Antibody Fv design against a DUF465 domain-containing protein

The target is a DUF465 domain-containing protein from Pseudomonadota: MRMNVDTDHPAANEPMPAQMRLSILKDRHRALDRELIDLQLQPLADQLHIRRLKREKLRLRDAIEFLKDEIVPDIDA

The starting Fv, with its heavy chain (HC) and light chain (LC) each numbered sequentially, is: VH: EVQLQQSGPVLVKPGASVKISCKASGYTFTSVLMHWVRQSNGKSLEWIGRINPGSGETSYKHNFKDKASLTVDKSSSTAYMELHSLTSEDSAVYYCARLLLEYWGQGTTLTVSS VL: QAVVTQESALTTSPGETVTLTCRSSTGAEAELLHVNWVQEKPDHLFTGLIAGVLLRNPGVPARFSGSLIGDKAALTITGAQTEDEAIYFCALKQGDHYVFGGGTKLTVL

Computed backbone of the complex, before any changes:
């Protein structure tokens, strides 16, 4: 399981904001969550595949929390 | 592009204090944490502490909490580390690094010599 | 506090795949999810490569990847290039703190 977040701008623009990088991870997590829900409704679903997706979802959740710990919320005033 | 520009090399005597600056550009200074790290003997890395540049809240490694003081100046997008009661053991290169250590300053060489 | 251990040196050749490893003294898999990889090039040029196991930092070439292998975090360079000759540090985040390994000197000949 790999995640790649490229934020390069060939012109001298700021890299993708940390909040947007976090949003991309959250979208991927939601997509995995939906896929797992759909698979769990199927009585003949591949159990090895379900285990792999559950593991990927947990690692993605840890990555989200890891990045959140370094981001300052916009509403801190 | 993200840049962290640190102040120049410093030579001081034992017992002195020094303040190292780290000027940020190319991103919103208050949006992410700033970390400070030192490298001794050209190899060993030690994390010193970090600061939330929005709130000023700090966290330090235990052995640095009486040695280092982290502050920021939001108006100049500059982070500062003051080092107190210097000894020769504090001679090292000091770095600022932002957000999960992804971008680093160029380093500030501190030499403490009698 | 954990002790973080890395190979002291590795040698590879251009085009080869090389894997650097990082082990925490506690050996916990959950702890290894919080390992970052940083590259040091000459004249104190530090760049973060991988944050946590999954997050490649902006601008980092795709040949750099992170993974977990057994009780170790790993940095793999697929198709090493001569400019990859550097010292590589792993950094384990524990709460707000980082603990660094001793660094691996990678030689590309």
């Amino acid at each position: 399981m790999r995640m790649n977040v490229d934020t390069d701008h060939p012109a001298a623009n700021e890299p993708m904001p940390a909040q947007m990088r976090l949003s991309i991870l959250k979208d991927r997590h939601r997509a995995l969550d939906r896929e797992l829900i759909d698979l769990q409704l199927q009585p003949l679903a591949d159990q090895l595949h379900i285990r792999r997706l559950k593991r990927e979802k947990l690692r993605l959740r840890d990555a989200i929390e890891f990045l959140k710990d370094e981001i300052v919320p916009d509403i801190d005033a | 592009e993200v840049q962290l520009q640190q102040s120049g090399p410093v030579l001081v005597k034992p017992g002195a204090s020094v303040k190292i600056s780290c000027k940020a550009s190319g991103y919103t200074f208050t949006s992410v944490l700033m970390h400070w790290v030192r490298q001794s003997n050209g190899k060993s890395l030690e994390w010193i502490g970090r600061i939330n540049p929005g709130s000023g809240e700090t966290s330090y490694k235990h052995n640095f909490k009486d040695k280092a003081s982290l502050t920021v100046d939001k108006s100049s997008s500059t982070a500062y580390m003051e080092l107190h009661s210097l000894t020769s053991e504090d001679s090292a290169v000091y770095y600022c690094a932002r957000l999960l250590l992804e971008y680093w300053g160029q380093g500030t060489t501190l030499t403490v010599s009698s | 506090q954990a002790v973080v251990t890395q190979e002291s040196a590795l040698t590879t050749s251009p085009g080869e795949t090389v894997t650097l490893t990082c082990r925490s003294s506690t050996g916990a898999e959950a702890e290894l999810l919080h390992v970052n990889w940083v590259q040091e090039k000459p004249d104190h040029l530090f760049t973060g490569l991988i944050a946590g196991v999954l997050l490649r930092n902006p601008g980092v070439p795709a040949r750099f990847s992170g993974s977990l292998i057994g009780d170790k975090a790993a940095l793999t360079i697929t198709g090493a290039q001569t400019e990859d000759e550097a010292i590589y540090f792993c950094a384990l985040k524990q709460g707000d703190h980082y603990v660094f390994g001793g660094g691996t000197k990678l030689t590309v000949l």

Nothing here has been tested at the bench; all structures and effects on binding are model predictions.

1. The first candidate swaps T to N at HC position 30 and N to D at LC position 36. HC T30, in CDR-H1, only grazes target V72, while LC N36, in CDR-L1, packs against target F66. The variant shows greatly reduced predicted binding, so the starting design remains the template, the best design so far. No reliable pose emerges. A carboxylate beside an aromatic ring and near acidic target residues is a plausible liability, but the two swaps cannot be separated.

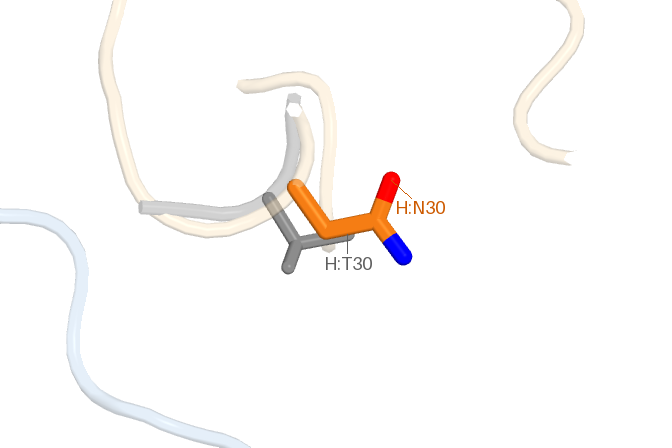
HC T30N, with no target residue near enough to draw; close-ups show the old side chain in gray, the new one in orange and target residues in blue. Throughout, dashed lines are the polar contacts of just the one model drawn; the text counts only contacts that most of the models share.

2. This candidate takes L to H at HC position 33 and S to R at HC position 55. HC L33 packs on target E70 and shares a backbone hydrogen bond with it; HC S55, in CDR-H2, has no consistent contact. Compared on predicted binding, the advantage goes to the template. The model cannot place the variant with confidence. A stiffer, more polar ring may sit less well against E70 than leucine does, though the arginine could also be responsible.

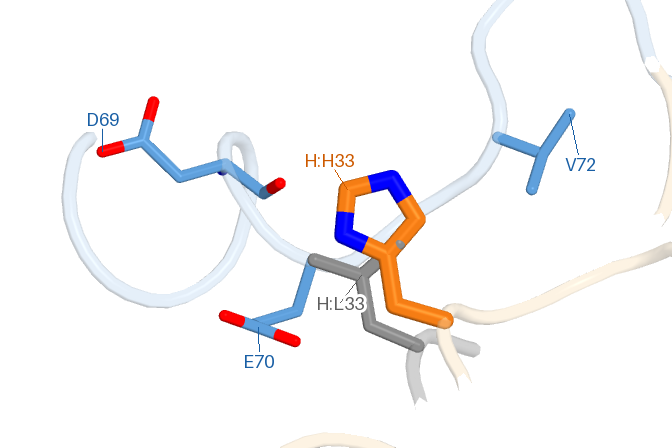
HC L33H with target D69, E70 and V72.

3. The single swap is L to F at HC position 99 in CDR-H3, where the leucine rests against target L67 and E70. The prediction flags a possible no-op for affinity, and the template stays. HC F99 packs on target A18, E70 and I71, and LC L55 picks up target L67. However, target E70 loses its packing with HC H35 and its hydrogen bond to the HC L100 backbone. The ring seems to fit this largely hydrophobic patch, with gains and losses roughly cancelling.

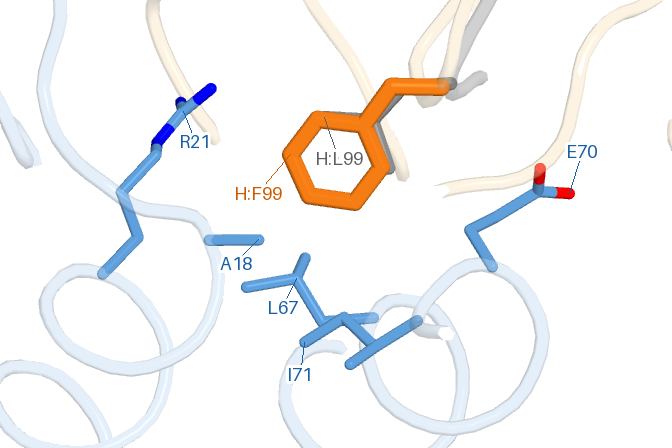
HC L99F with target A18, R21, L67, E70 and I71.

4. Here N goes to Y at HC position 52, a CDR-H2 residue that lies against target V72. For this binder, the swap is predicted to hinder binding severely, and it is dropped. The variant has no dependable pose. Since it is the only change, a reasonable inference is that the space beside V72 suits a compact asparagine and cannot take a bulky ring.

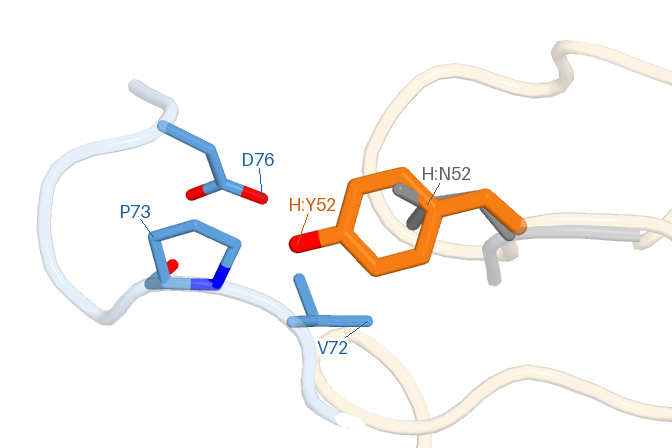
HC N52Y laid onto the template's pose, with target V72, P73 and D76.

5. Two swaps come together: T to V at HC position 30, which brushes target V72, and L to I at HC position 99, which packs on target L67 and E70. The variant shows reduced binding in the model and is set aside. Its placement is uncertain. Position 99 tolerates phenylalanine, so branching close to the backbone may be what suits isoleucine poorly. Equally, both candidates that remove the HC T30 hydroxyl fare worse, and neither tests that change alone.

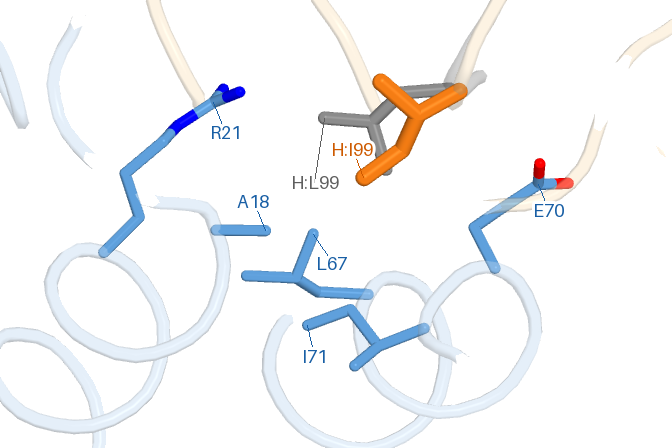
HC L99I with target A18, R21, L67, E70 and I71.

6. This candidate swaps V to K at HC position 32 and P to Q at LC position 58. HC V32 lightly touches target A18, E70 and V72, and LC P58, in CDR-L2, packs against target R21. On computed binding, the template has a large advantage and is kept. No trustworthy pose is available. Lysine may be too long and charged for the valine's niche, and removing proline may loosen CDR-L2.

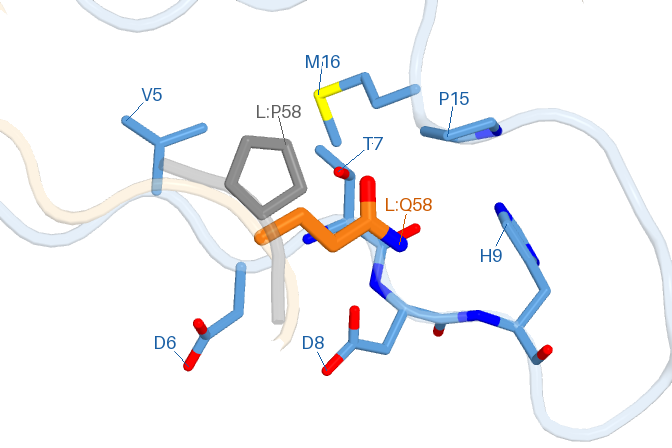
LC P58Q laid onto the template's pose, with target V5, D6, T7, D8, H9, P15 and M16.

7. The swaps are H to N at HC position 35 and G to K at LC position 52. HC H35 both hydrogen bonds to and packs on target E70, while LC G52 just reaches target F66. The model flags a possible large loss of affinity, and neither swap is retained. It settles on no clear pose. The shorter asparagine might fall short of E70, and a lysine where there was no side chain might crowd F66.

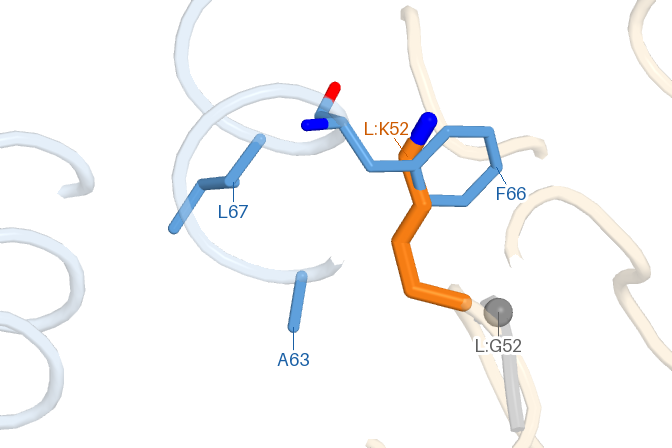
LC G52K laid onto the template's pose, with target A63, F66 and L67.

8. Next is G to K at HC position 54, a CDR-H2 site with no steady hold on the target. The swap is predicted to help binding greatly, and this candidate becomes the template. HC K54 packs along target V72 and hydrogen bonds to the backbone of target P73 and D74. The pose also shifts: HC R98 leaves the like-charged target R21 and forms a salt bridge with target E14, and LC L54 gains target L60. Contacts from HC V2 to target P15 and from LC G59 to target D8 disappear. Lysine probably suits this acidic tail because its carbon chain covers the valine while its amine reaches backbone carbonyls, although the shifted pose may contribute too.

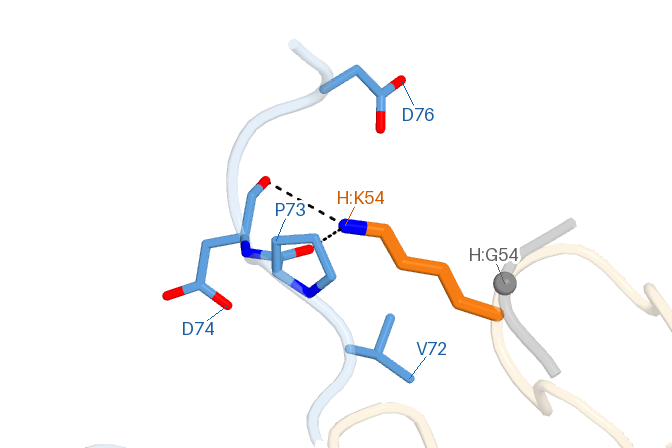
HC G54K with target V72, P73, D74 and D76.

9. This candidate has Y to N at HC position 27 and L to R at HC position 100. In the template, HC Y27 packs on target E14. HC L100 packs on target F66, L67 and E70, and its backbone hydrogen bonds to E70. The variant shows far weaker predicted binding and is discarded. With no credible pose, the cause is a matter of inference: one swap puts a charge into a hydrophobic contact, and the other removes the ring lying against E14.

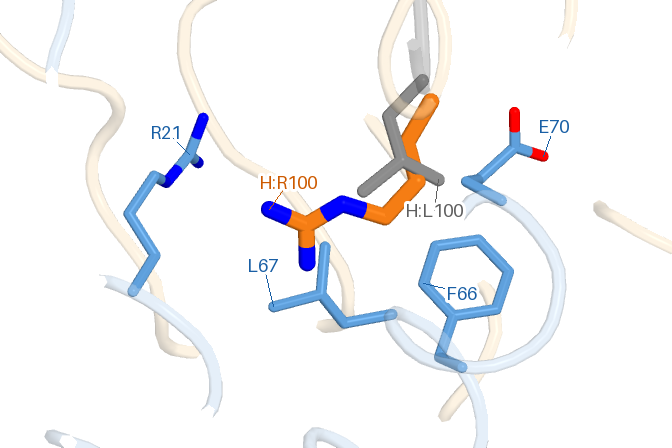
HC L100R with target R21, F66, L67 and E70.

10. Both swaps fall in CDR-H1: G to Y at HC position 26 and V to L at HC position 32. HC G26 shares a backbone hydrogen bond with target E14, and HC V32 skims target A18, E70, I71 and V72. The modelled binding comparison favors the template, which stays. HC L32 packs on I71 and HC K54 gains a salt bridge with target D74, but HC Y26 only brushes target N13 and E14. Its backbone bond is gone, as is the one from HC L100 to E70. Glycine may permit a close approach that tyrosine cannot, though the leucine's share is unknown.

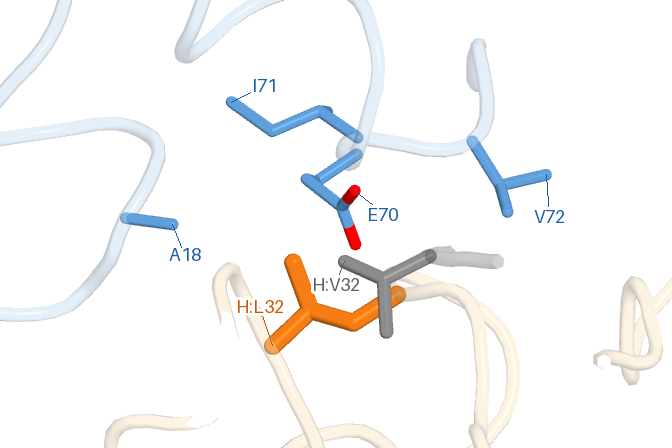
HC V32L with target A18, E70, I71 and V72.

11. The swap is H to K at LC position 34, in CDR-L1, where the histidine packs against target F66. It is flagged as a possible no-op for predicted affinity, so the template is unchanged. LC K34 keeps the F66 contact and adds a salt bridge with target D69, while LC L55 lets go of target L25. An exposed salt bridge often yields little because both charges must shed water, and the lost packing may offset what remains.

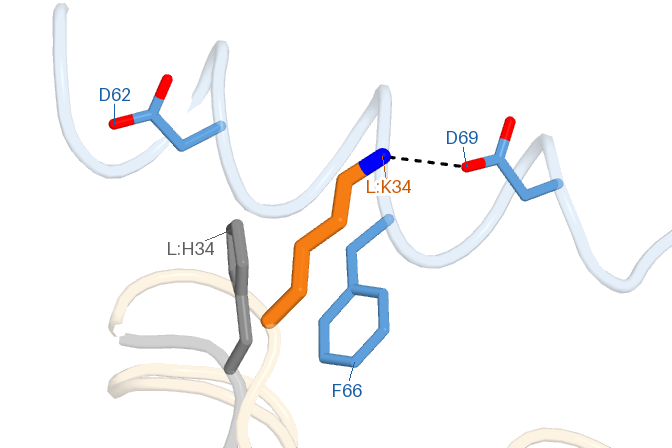
LC H34K with target D62, F66 and D69.

12. This candidate swaps L to R at HC position 33, which holds target E70 through packing and a backbone hydrogen bond. In the model, the swap hinders binding sharply and is not kept. HC R33 preserves both contacts and adds hydrogen bonds to the backbone of target D69 and I71. HC R50 also engages D69, and HC V2 regains target P15. Meanwhile the HC R98 salt bridge to target E14 breaks, along with the hydrogen bonds from HC K54 to target D74 and HC L100 to E70. Fitting the arginine may disturb these other anchors, but the contacts alone do not explain so large a drop.

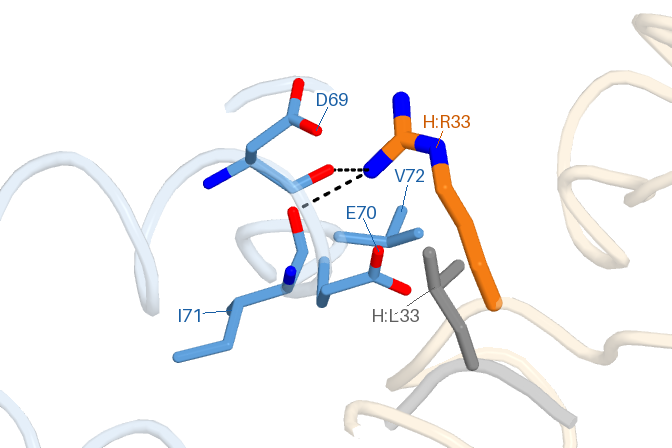
HC L33R with target D69, E70, I71 and V72.

13. CDR-H2 receives N to V at HC position 52 and K to Y at HC position 54. Both original residues pack on target V72, and the lysine also bonds to the backbone of target P73 and D74. The variant shows much lower computed binding, leaving the template in place. No pose can be assigned with confidence. Tyrosine lacks the flexible, charged tip that reaches the tail, and valine, like the tyrosine of candidate 4, lacks the amide that may help shape the loop.

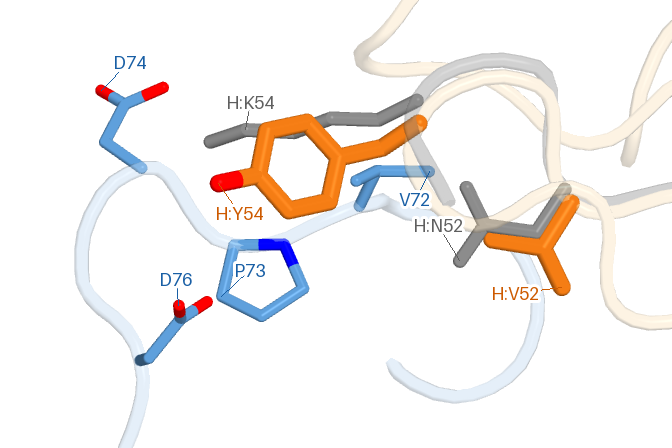
HC K54Y and N52V laid onto the template's pose, with target V72, P73, D74 and D76.

14. The only swap is Y to H at HC position 27, whose ring lies against target E14. For predicted binding, the template comes out far ahead and is retained. The variant's pose is unresolved. Together with candidate 9, this suggests that a smaller, more polar side chain cannot replace the tyrosine, either as a surface for E14 or as a support for CDR-H1.

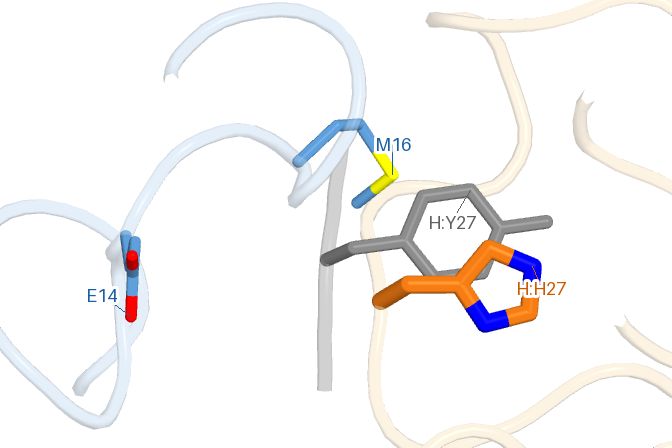
HC Y27H with target E14 and M16.

15. This candidate takes S to G at HC position 31 and N to K at LC position 36. HC S31 shares a backbone hydrogen bond with target V72, and LC N36 packs on target F66. The computed flag is a possible affinity loss, and the pair is dropped. HC G31 keeps the backbone bond, but LC K36 leaves F66 and only grazes target E70. LC K93 trades its F66 packing for a salt bridge with target D69. Packing of HC H35 on E70 and of LC L33 on target D62 is also lost. As in candidate 1, a charge at LC position 36 may be unwelcome, though a more flexible CDR-H1 could matter too.

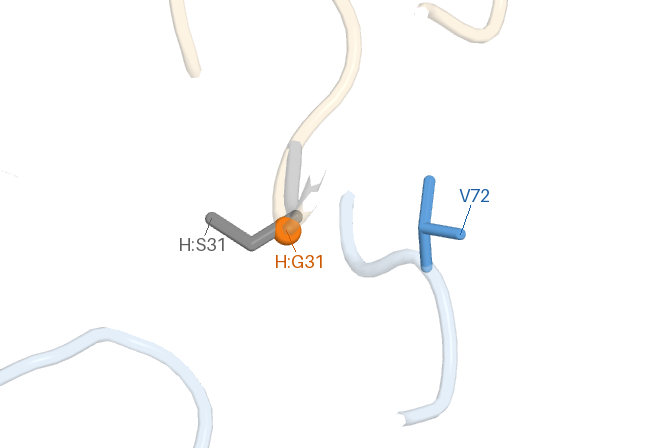
HC S31G with target V72.

16. The swaps are L to F at HC position 99 and Y to R at LC position 98. In this template HC L99 packs on target A18 and E70, and LC Y98, in CDR-L3, hydrogen bonds to E70. The pair is predicted to help binding, and both swaps enter the template. HC F99 spans target A18, L67, E70 and I71, while LC R98 forms a salt bridge with E70. HC V32 gains I71, LC L55 gains L67, and LC K93 pairs with target D69. HC H35 packing and the HC L100 backbone bond at E70 are lost, as is a salt bridge from HC E102 to target R21. The phenylalanine alone was neutral on an earlier template, so the gain may come from the charge pair or from the combination.

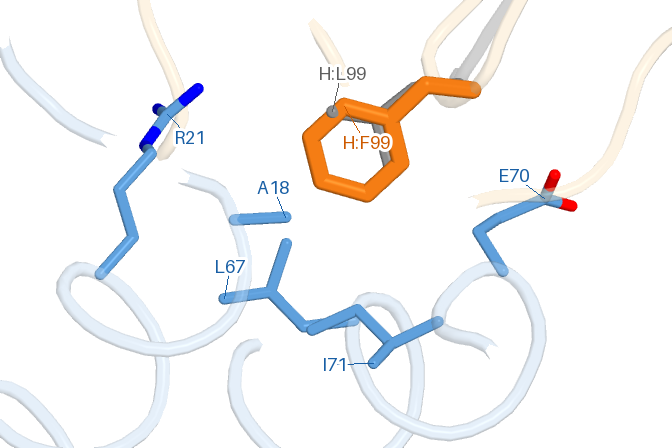
HC L99F with target A18, R21, L67, E70 and I71.

17. This candidate swaps H to K at LC position 34 and L to Q at LC position 54. LC H34 packs on target F66, and LC L54, in CDR-L2, lies against target R59, L60 and A63. The variant shows improved predicted binding and takes over as the template. LC K34 holds F66 and forms a salt bridge with target D69, while LC Q54 keeps only R59. LC N36 packs on F66 and LC P58 on target R21, but LC L55 releases target A63 and L67. Glutamine may suit the charged surroundings of R59, or the lysine, neutral in candidate 11, may work better in this background. The contacts do not settle which.

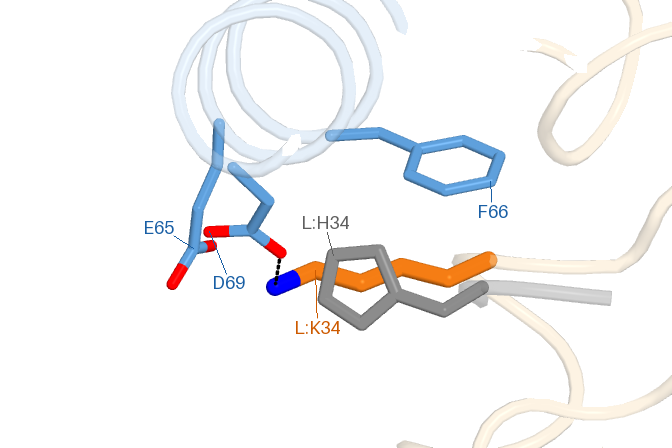
LC H34K with target E65, F66 and D69.

18. Here F goes to Y at HC position 99 and P to L at LC position 58. HC F99 packs on target A18, L67, E70 and I71, and LC P58 on target R21. On modelled binding, the template holds a wide advantage and stays. HC Y99 keeps the same partners, but LC L58 moves to target P15. HC V2 also reaches P15, LC L55 regains target A63, and the LC R56 backbone bonds to R21. Target E14 loses its contacts with HC V2, G26 and Y27. Losing proline may reposition this end of the interface, or the added hydroxyl may be costly to bury.

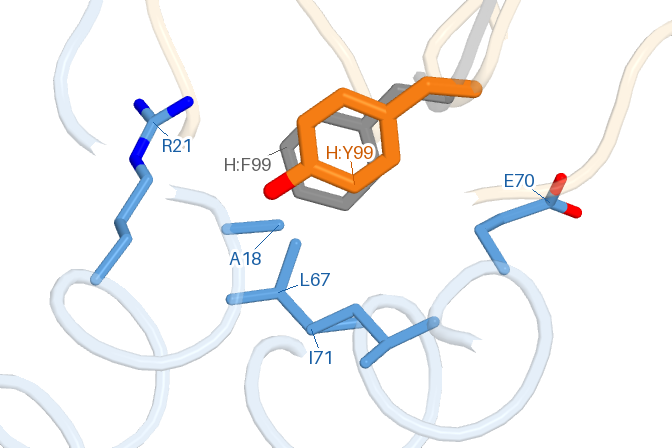
HC F99Y with target A18, R21, L67, E70 and I71.

The best design overall is candidate 17, which has a confidently modelled interface and is predicted to bind far better than the start. It carries HC G54K and L99F with LC H34K, L54Q and Y98R: VH: EVQLQQSGPVLVKPGASVKISCKASGYTFTSVLMHWVRQSNGKSLEWIGRINPKSGETSYKHNFKDKASLTVDKSSSTAYMELHSLTSEDSAVYYCARFLLEYWGQGTTLTVSS VL: QAVVTQESALTTSPGETVTLTCRSSTGAEAELLKVNWVQEKPDHLFTGLIAGVQLRNPGVPARFSGSLIGDKAALTITGAQTEDEAIYFCALKQGDHRVFGGGTKLTVL

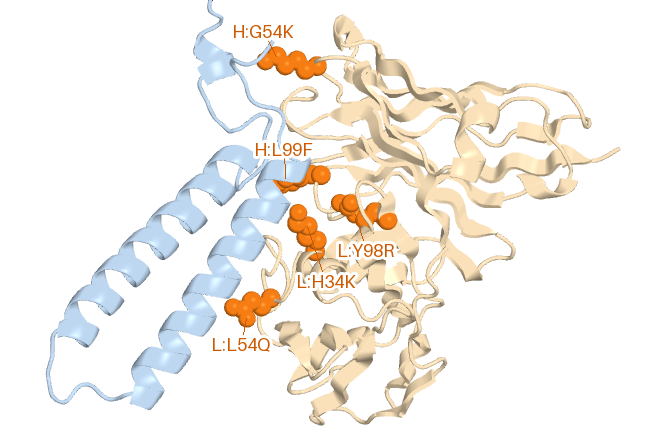
The whole final complex, with the target in pale blue, the binder in pale orange and side chains that differ from the start as orange spheres.

The predictions favor a binder that covers the target's helical patch at F66 and L67 and pairs with the acidic residues next to it. Hydrophobic side chains suit the center, with leucine at HC 100 and phenylalanine at HC 99, which also reaches target A18 and I71. Around them, LC K34 and K93 meet target D69, while LC R98 and HC H35 meet target E70. Along the target's tail, HC S31 and L33 supply backbone hydrogen bonds and a compact HC N52 sits against V72. Lysine at HC 54, reaching the backbone of target P73 and D74, is the one swap that improves predicted binding by itself. At the edges, the model favors HC G26, Y27 and R98 around target E14, LC P58 against target R21, and LC Q54 beside target R59.

The single swaps to avoid, on these predictions, are tyrosine at HC 52, histidine at HC 27 and arginine at HC 33. Paired swaps also caution, less firmly, against charges at HC 32, HC 100, LC 36 and LC 52, and against replacing HC T30, HC G26 or LC P58. Positive charge appears to help only where it can reach an acid or a backbone carbonyl while leaving the packing on F66 and the hold on E14 intact.